# Editing a minibinder against a bacterial MoaD/ThiS family protein

The target is a bacterial MoaD/ThiS family protein.

Target sequence: MKEVELRYVAHITDITGCLKERYRTDAATLRDLVEELDARYGGFREAFVDPATGQLRWNAMIYYRGRGEVPAAVVDLDRPLGDGAAVTFW

Starting binder sequence: NSPGELSEELKRELRRIVEDKAREDPDASKAELFKHAANFLMEVVEKEGLSNEALAQARDFIQEITEEVKRQQ

This is the structural model for those sequences.
């Protein structure tokens, strides 16, 4: 079980009803996390996953800051989700 | 500027960033151009903050400019 901070901005706030939350999960990758949030809130798969490629939509942004790491835009949804990460959905 | 709106100064900077990246790397995809500008925007957010409305407007603007630039290539 890992704990992450999830931040929601722009139109994503309308989906979640909150700007951020501390979230406990066993998700192994960002893809797994997106699927969990889609099940919880709806709309996440549609917002972030390109159905043609299975990867991040070209006009979507997930910003990932691992513990002790430099923040970076996510390219590969199958990247590992680290304990203590901060993840921003835009 | 209206509270919560994307400023004209930031719009000009975002356009320059997309256009410069496309010039430096003509093979950059729309995704690469969008992400390049998005990284800059997130640095602005980290330093100064931006309203949620301005962030939504910025996303739409970066998308629009990226599409415009790739259409011209």
């Amino acid at each position: 079980m890992k704990e992450v901070e999830l931040r929601y901005v722009a139109h994503i706030t309308d989906i979640t009803g909150c700007l951020k939350e501390r979230y406990r999960t066993d998700a192994a990758t960002l893809r797994d996390l997106v699927e969990e949030l889609d099940a919880r809130y709806g709309g996440f798969r549609e917002a972030f996953v390109d159905p043609a490629t299975g990867q991040l939509r070209w006009n979507a942004m997930i910003y990932y800051r691992g513990r002790g790491e430099v923040p970076a835009a996510v390219v590969d949804l199958d990247r590992p989700l680290g304990d203590g990460a901060a993840v921003t959905f835009w | 500027n209206s509270p919560g709106e994307l400023s004209e100064e930031l719009k000009r900077e975002l356009r320059r960033i997309v256009e410069d990246k496309a010039r430096e790397d003509p093979d950059a995809s729309k995704a690469e151009l969008f992400k390049h500008a998005a990284n800059f925007l997130m640095e602005v957010v980290e330093k100064e903050g931006l309203s949620n409305e301005a962030l939504a407007q910025a996303r739409d603007f970066i998308q629009e400019i990226t599409e415009e630039v790739k259409r011209q290539q």

All structures and binding changes here are computed predictions for each variant, not measurements.

## Helix 2 and the target's strands

Does the binder attach better after Asn39Val?

Result: Yes, it is predicted to attach better. The binder's Asn39, on helix 2, only grazes the target's Met61, Tyr63, Ala72 and Ala73, and valine still brushes Met61 and Ala73. A nonpolar side chain may suit this greasy patch, though such light contacts explain little. This variant becomes the parent sequence, the base for further edits.

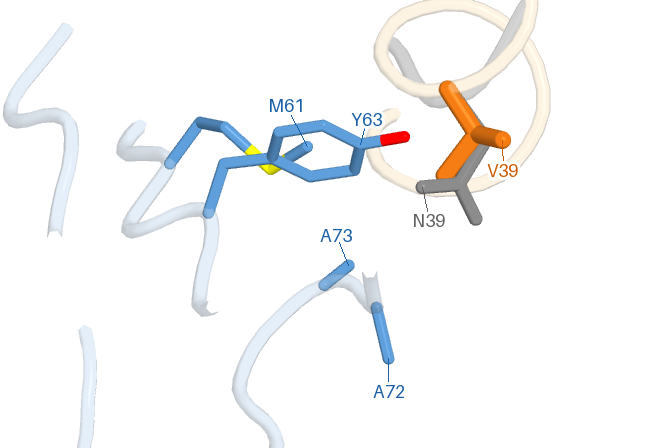
Asn39Val near the target's Met61, Tyr63, Ala72 and Ala73, with the old side chain gray, the new one orange and target residues blue. These views use one predicted model apiece and draw its polar contacts as dashes; a bond that most other predictions lack is treated as absent in the text.

Does Phe34Ala strengthen, weaken or preserve binding?

Result: It weakens binding sharply, by this estimate. The binder's Phe34 rests against the target's Trp58, Asn59, Ala60 and Trp90. With alanine, no reliable bound arrangement emerges, which suggests that the large ring is an anchor a methyl group cannot replace. Phe34 stays.

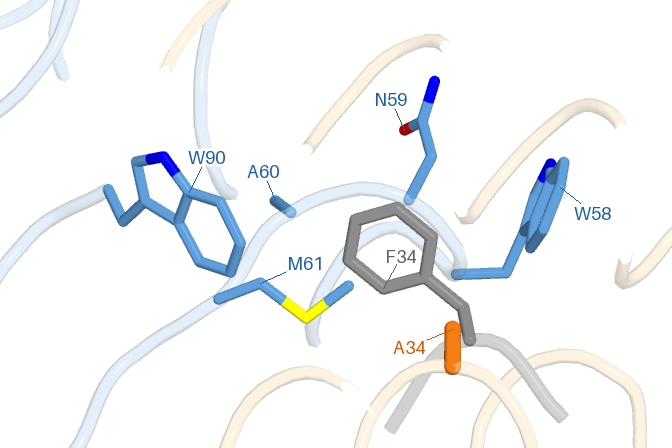
Phe34Ala among the target's Trp58, Asn59, Ala60, Met61 and Trp90.

Gain, loss or no change from Glu46Thr?

Result: A predicted loss. The binder's Glu46 forms a salt bridge with the target's Arg65. Threonine, shorter and uncharged, finds no lasting contact with the target, so the parent sequence keeps its glutamate.

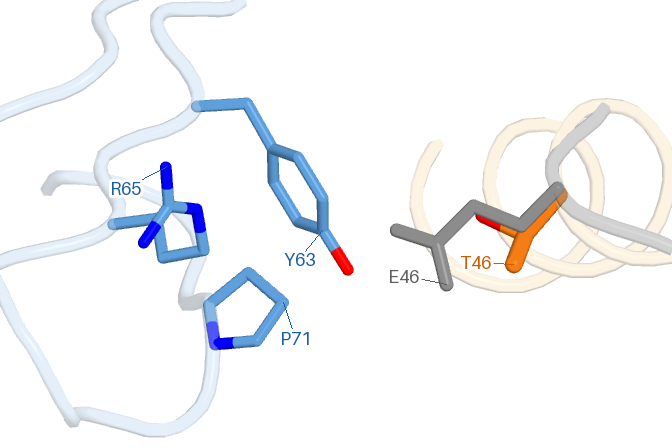
Glu46Thr near the target's Tyr63, Arg65 and Pro71.

## The Thr13 and Arg65 sites

Tighter or looser binding after Asn52Thr?

Result: Much looser, in the model. The binder's Asn52, on helix 3, sits against the target's Val9 and hydrogen-bonds to Thr13 and the backbone of Ala10. Threonine merely leans on Ala10, probably lacking the amide's reach and geometry. The binder's Leu55 also loses its backbone hydrogen bond to the target's Trp90, while its Lys35 picks up the target's Leu56. The edit is dropped.

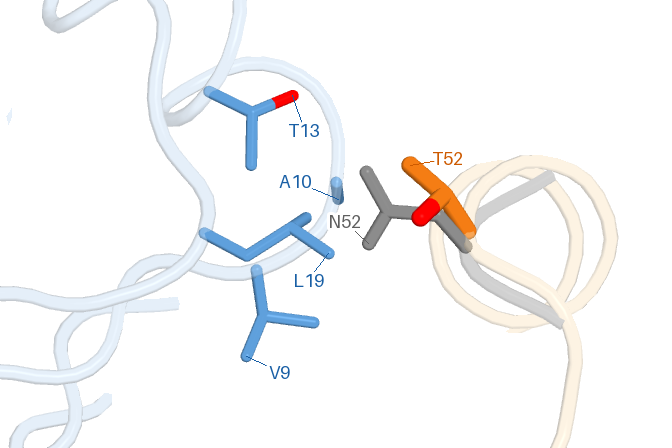
Asn52Thr beside the target's Val9, Ala10, Thr13 and Leu19.

Does Glu46Gln improve the binder's hold on the target?

Result: No, it is expected to hold less well. Glutamine is about the size of glutamate, yet it makes no stable contact in place of the salt bridge to the target's Arg65. The binder's Asn52 does settle against the target's Ala10. With both neutral replacements faring worse, charge seems to be what counts here, and Glu46 remains.

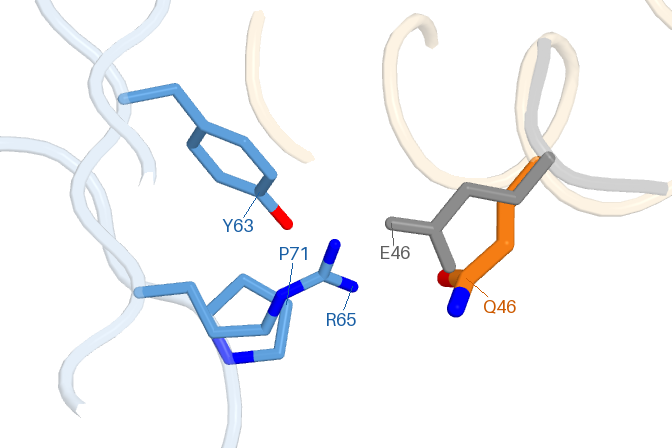
Glu46Gln near the target's Tyr63, Arg65 and Pro71.

## Around Trp58 and the neighboring loops

Do Ala31Arg, Arg59Lys and Thr66Val together strengthen, weaken or preserve binding?

Result: They strengthen it, by this estimate. Binder positions 31 and 66 lie against the target's Trp58 before and after, and arginine's long chain and valine's methyl groups may cover that ring better. The binder's Lys59 keeps arginine's packing on the target's Trp90, but hydrogen-bonds to that residue's backbone instead of Asn59's.

Elsewhere, the binder's Asp60 gains a hydrogen bond to the target's His11, and the Glu46 salt bridge disappears. No single edit can be given the credit, and all three enter the parent sequence.

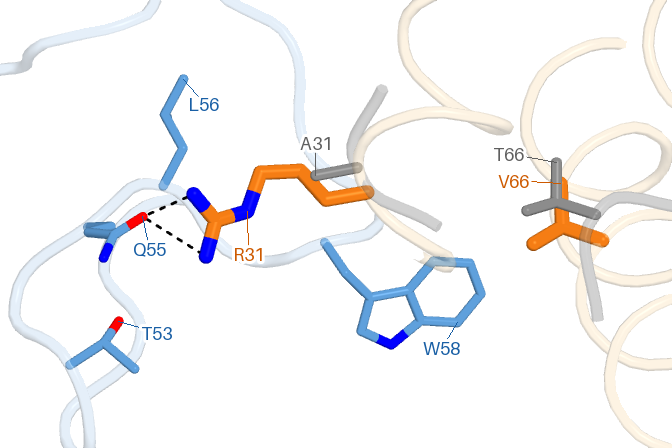
Ala31Arg and Thr66Val with the target's Thr53, Gln55, Leu56 and Trp58.

Gain, loss or no change from combining Val39Ile, Asn52Asp and Glu67Leu?

Result: A large predicted loss. In the binder, Ile39 skims the target's Tyr63 and Ala73 as valine does, and Leu67 keeps glutamate's contact with the target's Trp58. Asp52, however, gives up asparagine's contacts with the target's Val9, Ala10 and Thr13 and only grazes Leu19. The bond from Asp60 to the target's His11 goes too.

Aspartate lacks the amide's hydrogen bond donor, making it the likeliest cause, though it is not tested alone. None of these edits is kept.

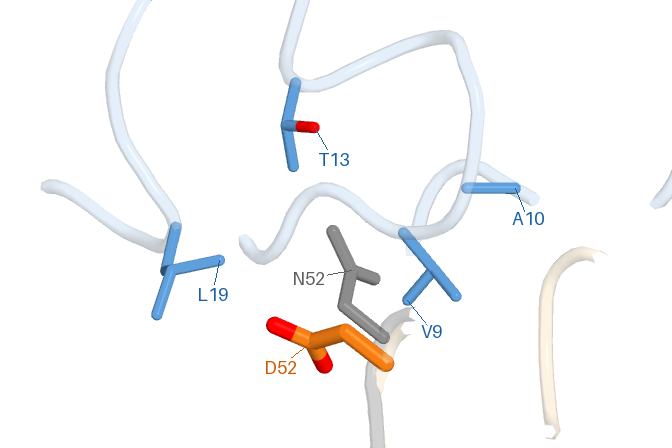
Asn52Asp beside the target's Val9, Ala10, Thr13 and Leu19.

Is binding tighter or looser after Lys35Leu?

Result: Looser, as modelled. The binder's Lys35 lies against the target's Ala73, whereas the shorter leucine hardly reaches Ala73 or Met61. Lysine's length may be what helps. The loss comes even though the binder's Arg31 gains a hydrogen bond to the target's Arg57 backbone and the Glu46 salt bridge returns. Lys35 stays.

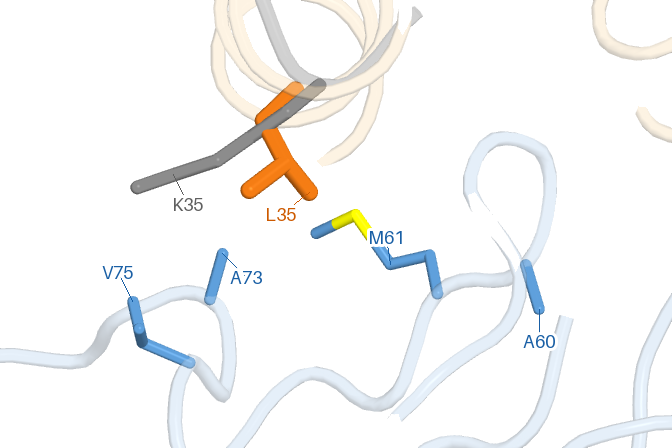
Lys35Leu near the target's Ala60, Met61, Ala73 and Val75.

Does the binder attach better with Glu67Leu alone?

Result: No, predicted binding is about as before. Leucine at this helix 3 position rests on the target's Trp58 just as glutamate does, so the charge appears dispensable. This also points to the other edits as the source of the earlier combination's loss. The parent sequence is unchanged.

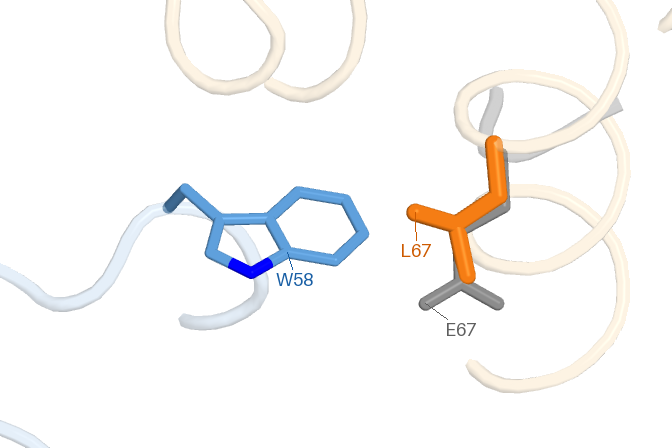
Glu67Leu next to the target's Trp58.

Would Glu67Tyr strengthen, weaken or preserve binding?

Result: It weakens binding, according to the prediction. Tyrosine also meets the target's Trp58, but its bulk may shift the binder, whose Asp60 lets go of the target's His11. Meanwhile the binder's Met42 gains contact with the target's Trp90 and the Glu46 salt bridge reappears, so the contacts give no clear explanation. The variant is set aside.

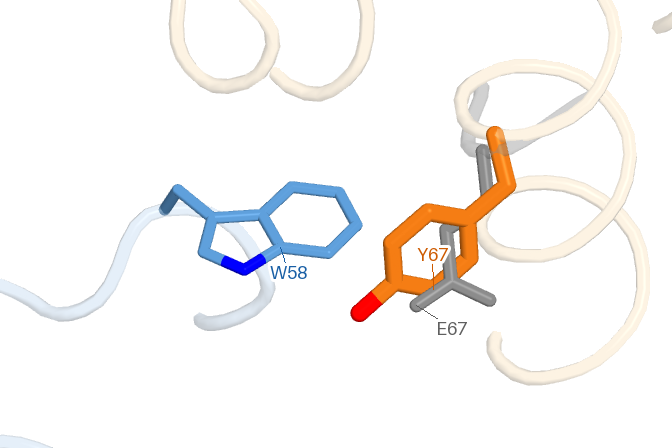
Glu67Tyr next to the target's Trp58.

## Helix 3 and the Trp90 region

Is Lys59Phe a gain, a loss or no change?

Result: A large computed loss. The binder's Lys59 lays its chain against the target's Trp90 and hydrogen-bonds to its backbone. With phenylalanine, the model cannot place the binder with confidence. Arginine and lysine both work here, so the site seems to need a flexible, positively charged donor, which a rigid ring cannot supply. Lys59 is retained.

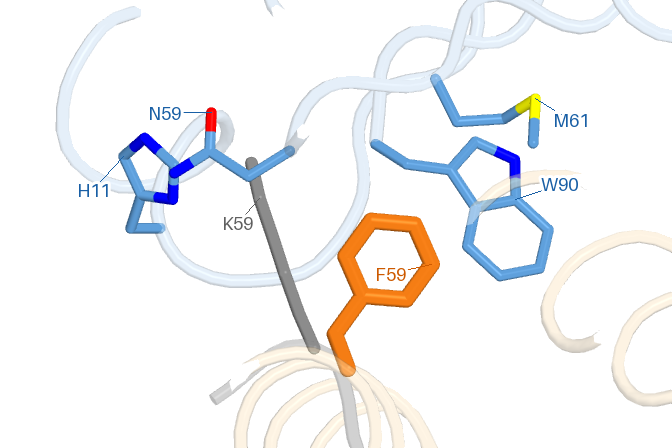
Lys59Phe among the target's His11, Asn59, Met61 and Trp90.

Tighter or looser after Leu41Gln, Ala56Ile and Asp60Glu together?

Result: Looser, by prediction. The binder's Gln41 still contacts the target's Trp90, and Ile56 still contacts the target's Ala10 and His11. Glu60, longer than aspartate, loses the hydrogen bond to His11 and only brushes it.

The binder's Phe34 also comes away from Trp90, while its Met42 and Leu55 move against that residue and its Asn52 against Ala10. The interface seems to reseat, but the loss cannot be pinned on one edit. All three are dropped.

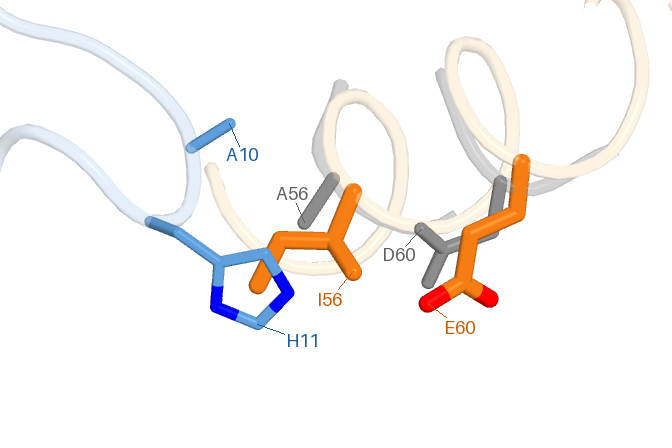
Ala56Ile and Asp60Glu beside the target's Ala10 and His11.

Does Glu67Pro help the binder attach?

Result: No, it is predicted to attach less well. Proline keeps the contact with the target's Trp58, but the binder's Gln63, a turn earlier, stops packing against the target's Asn59. Proline cannot donate the backbone hydrogen bond a helix relies on, so it may distort this end of helix 3. Glu67 stays.

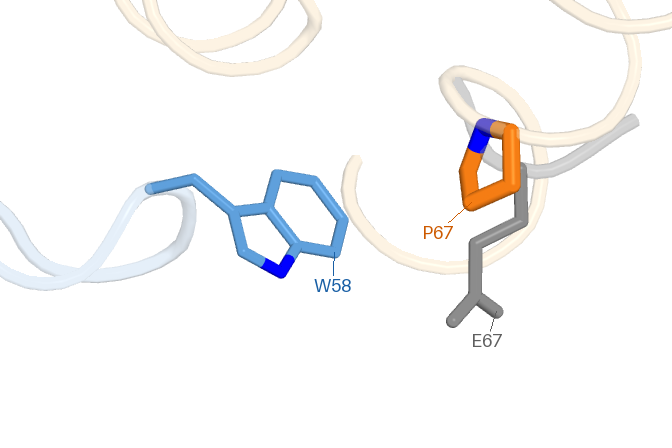
Glu67Pro next to the target's Trp58.

Does Gln63Ser strengthen, weaken or preserve binding?

Result: It preserves binding, by this estimate. The binder's Gln63 nestles against the target's Trp58 and Asn59 and hydrogen-bonds to the latter, while serine scarcely reaches either. Those contacts apparently contribute less than their appearance suggests. With nothing gained, the parent sequence keeps Gln63.

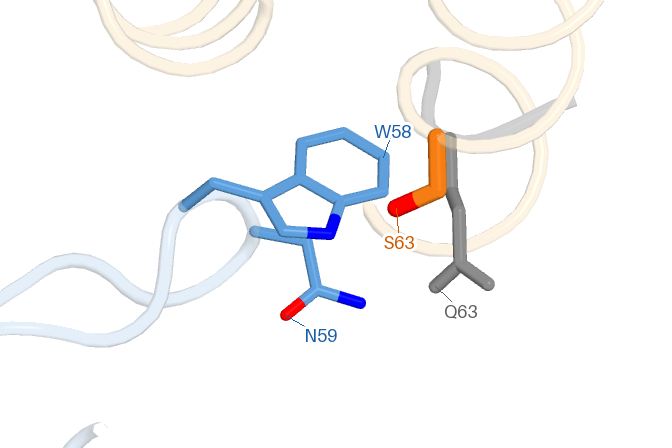
Gln63Ser beside the target's Trp58 and Asn59.

## Helix 2 near Arg7 and Trp90

Gain, loss or no change from Val45Asp?

Result: A predicted gain. The binder's Val45 has no consistent partner on the target, but aspartate forms a salt bridge with the target's Arg7. The binder's Glu46 also regains the target's Arg65 and its Met42 meets Trp90, although its Asp60 releases His11. Matching an acid to a nearby arginine plausibly explains the improvement. This variant becomes the parent sequence.

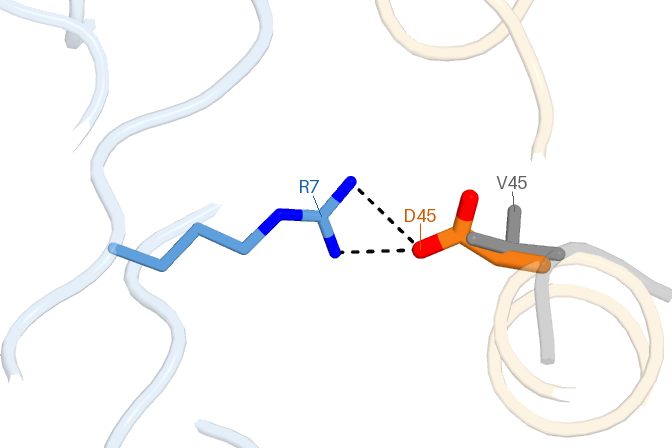
Val45Asp next to the target's Arg7.

Tighter or looser with Phe40Tyr, Leu41Thr and Glu43Ala?

Result: Neither, really, in the model. Binder position 40 makes no sustained target contact with either ring. Thr41 keeps leucine's contact with the target's Trp90, and Ala43 gives up only a glancing touch on the target's Tyr63. Little changes at the interface, and the edits are not carried forward.

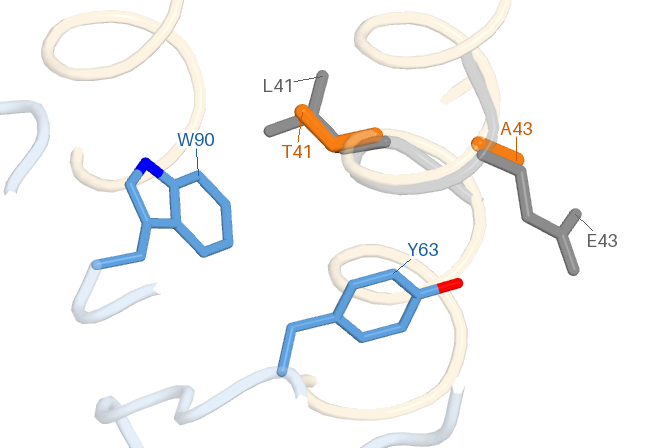
Leu41Thr and Glu43Ala with the target's Tyr63 and Trp90.

Does the binder attach better with Leu41Thr by itself?

Result: No, it is expected to attach about as before. Threonine still meets the target's Trp90, suggesting that this binder position does not need leucine's full bulk. The parent sequence keeps Leu41.

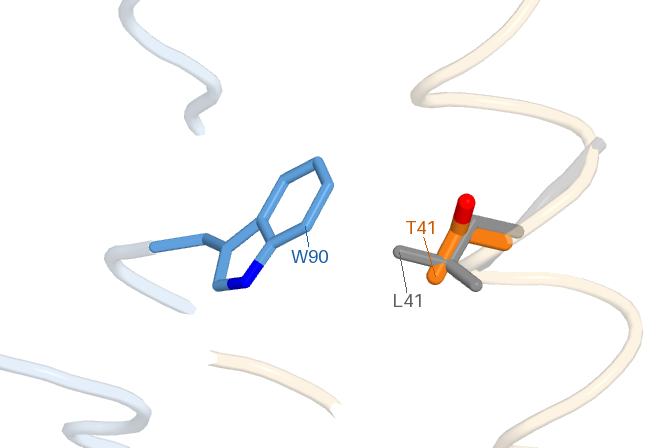
Leu41Thr next to the target's Trp90.

## What this target wants from a binder

The best design carries Ala31Arg, Asn39Val, Val45Asp, Arg59Lys and Thr66Val. It is predicted to bind far better than the starting design, with a confidently modelled interface.

Final binder sequence: NSPGELSEELKRELRRIVEDKAREDPDASKRELFKHAAVFLMEVDEKEGLSNEALAQAKDFIQEIVEEVKRQQ

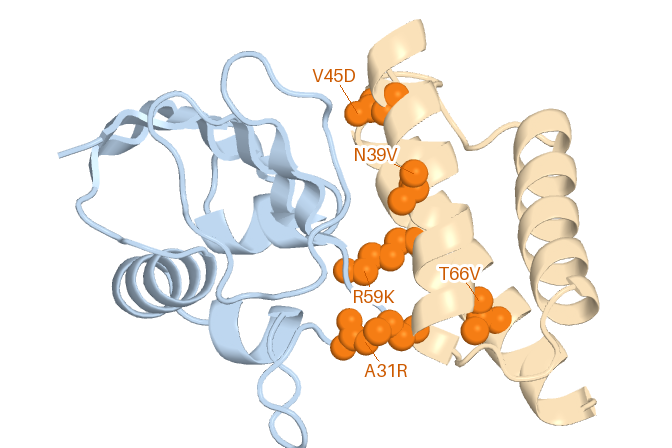
The final complex, with the target pale blue, the binder pale orange and side chains that differ from the start as orange spheres.

The predictions favor a binder built around the target's Trp58 and Trp90. Binder positions 34, 52 and 59 appear to carry the interface: a large aromatic ring at 34 touching both tryptophans, an asparagine at 52 bonding to the target's Ala10 and Thr13, and a flexible, basic side chain at 59 against Trp90.

They also favor acids at binder positions 45 and 46, facing the target's Arg7 and Arg65, along with lysine at 35 and valine at 39. Arg31 and Val66 cover the target's Trp58, though their benefit is seen only together with Lys59. The binder is more tolerant elsewhere, accepting threonine at 41, serine at 63 or leucine at 67 with little predicted change.

The models argue against shrinking the binder's Phe34, replacing the amide of Asn52, putting an aromatic ring at 59, neutralizing Glu46, swapping Lys35 for leucine, or placing tyrosine or proline at 67.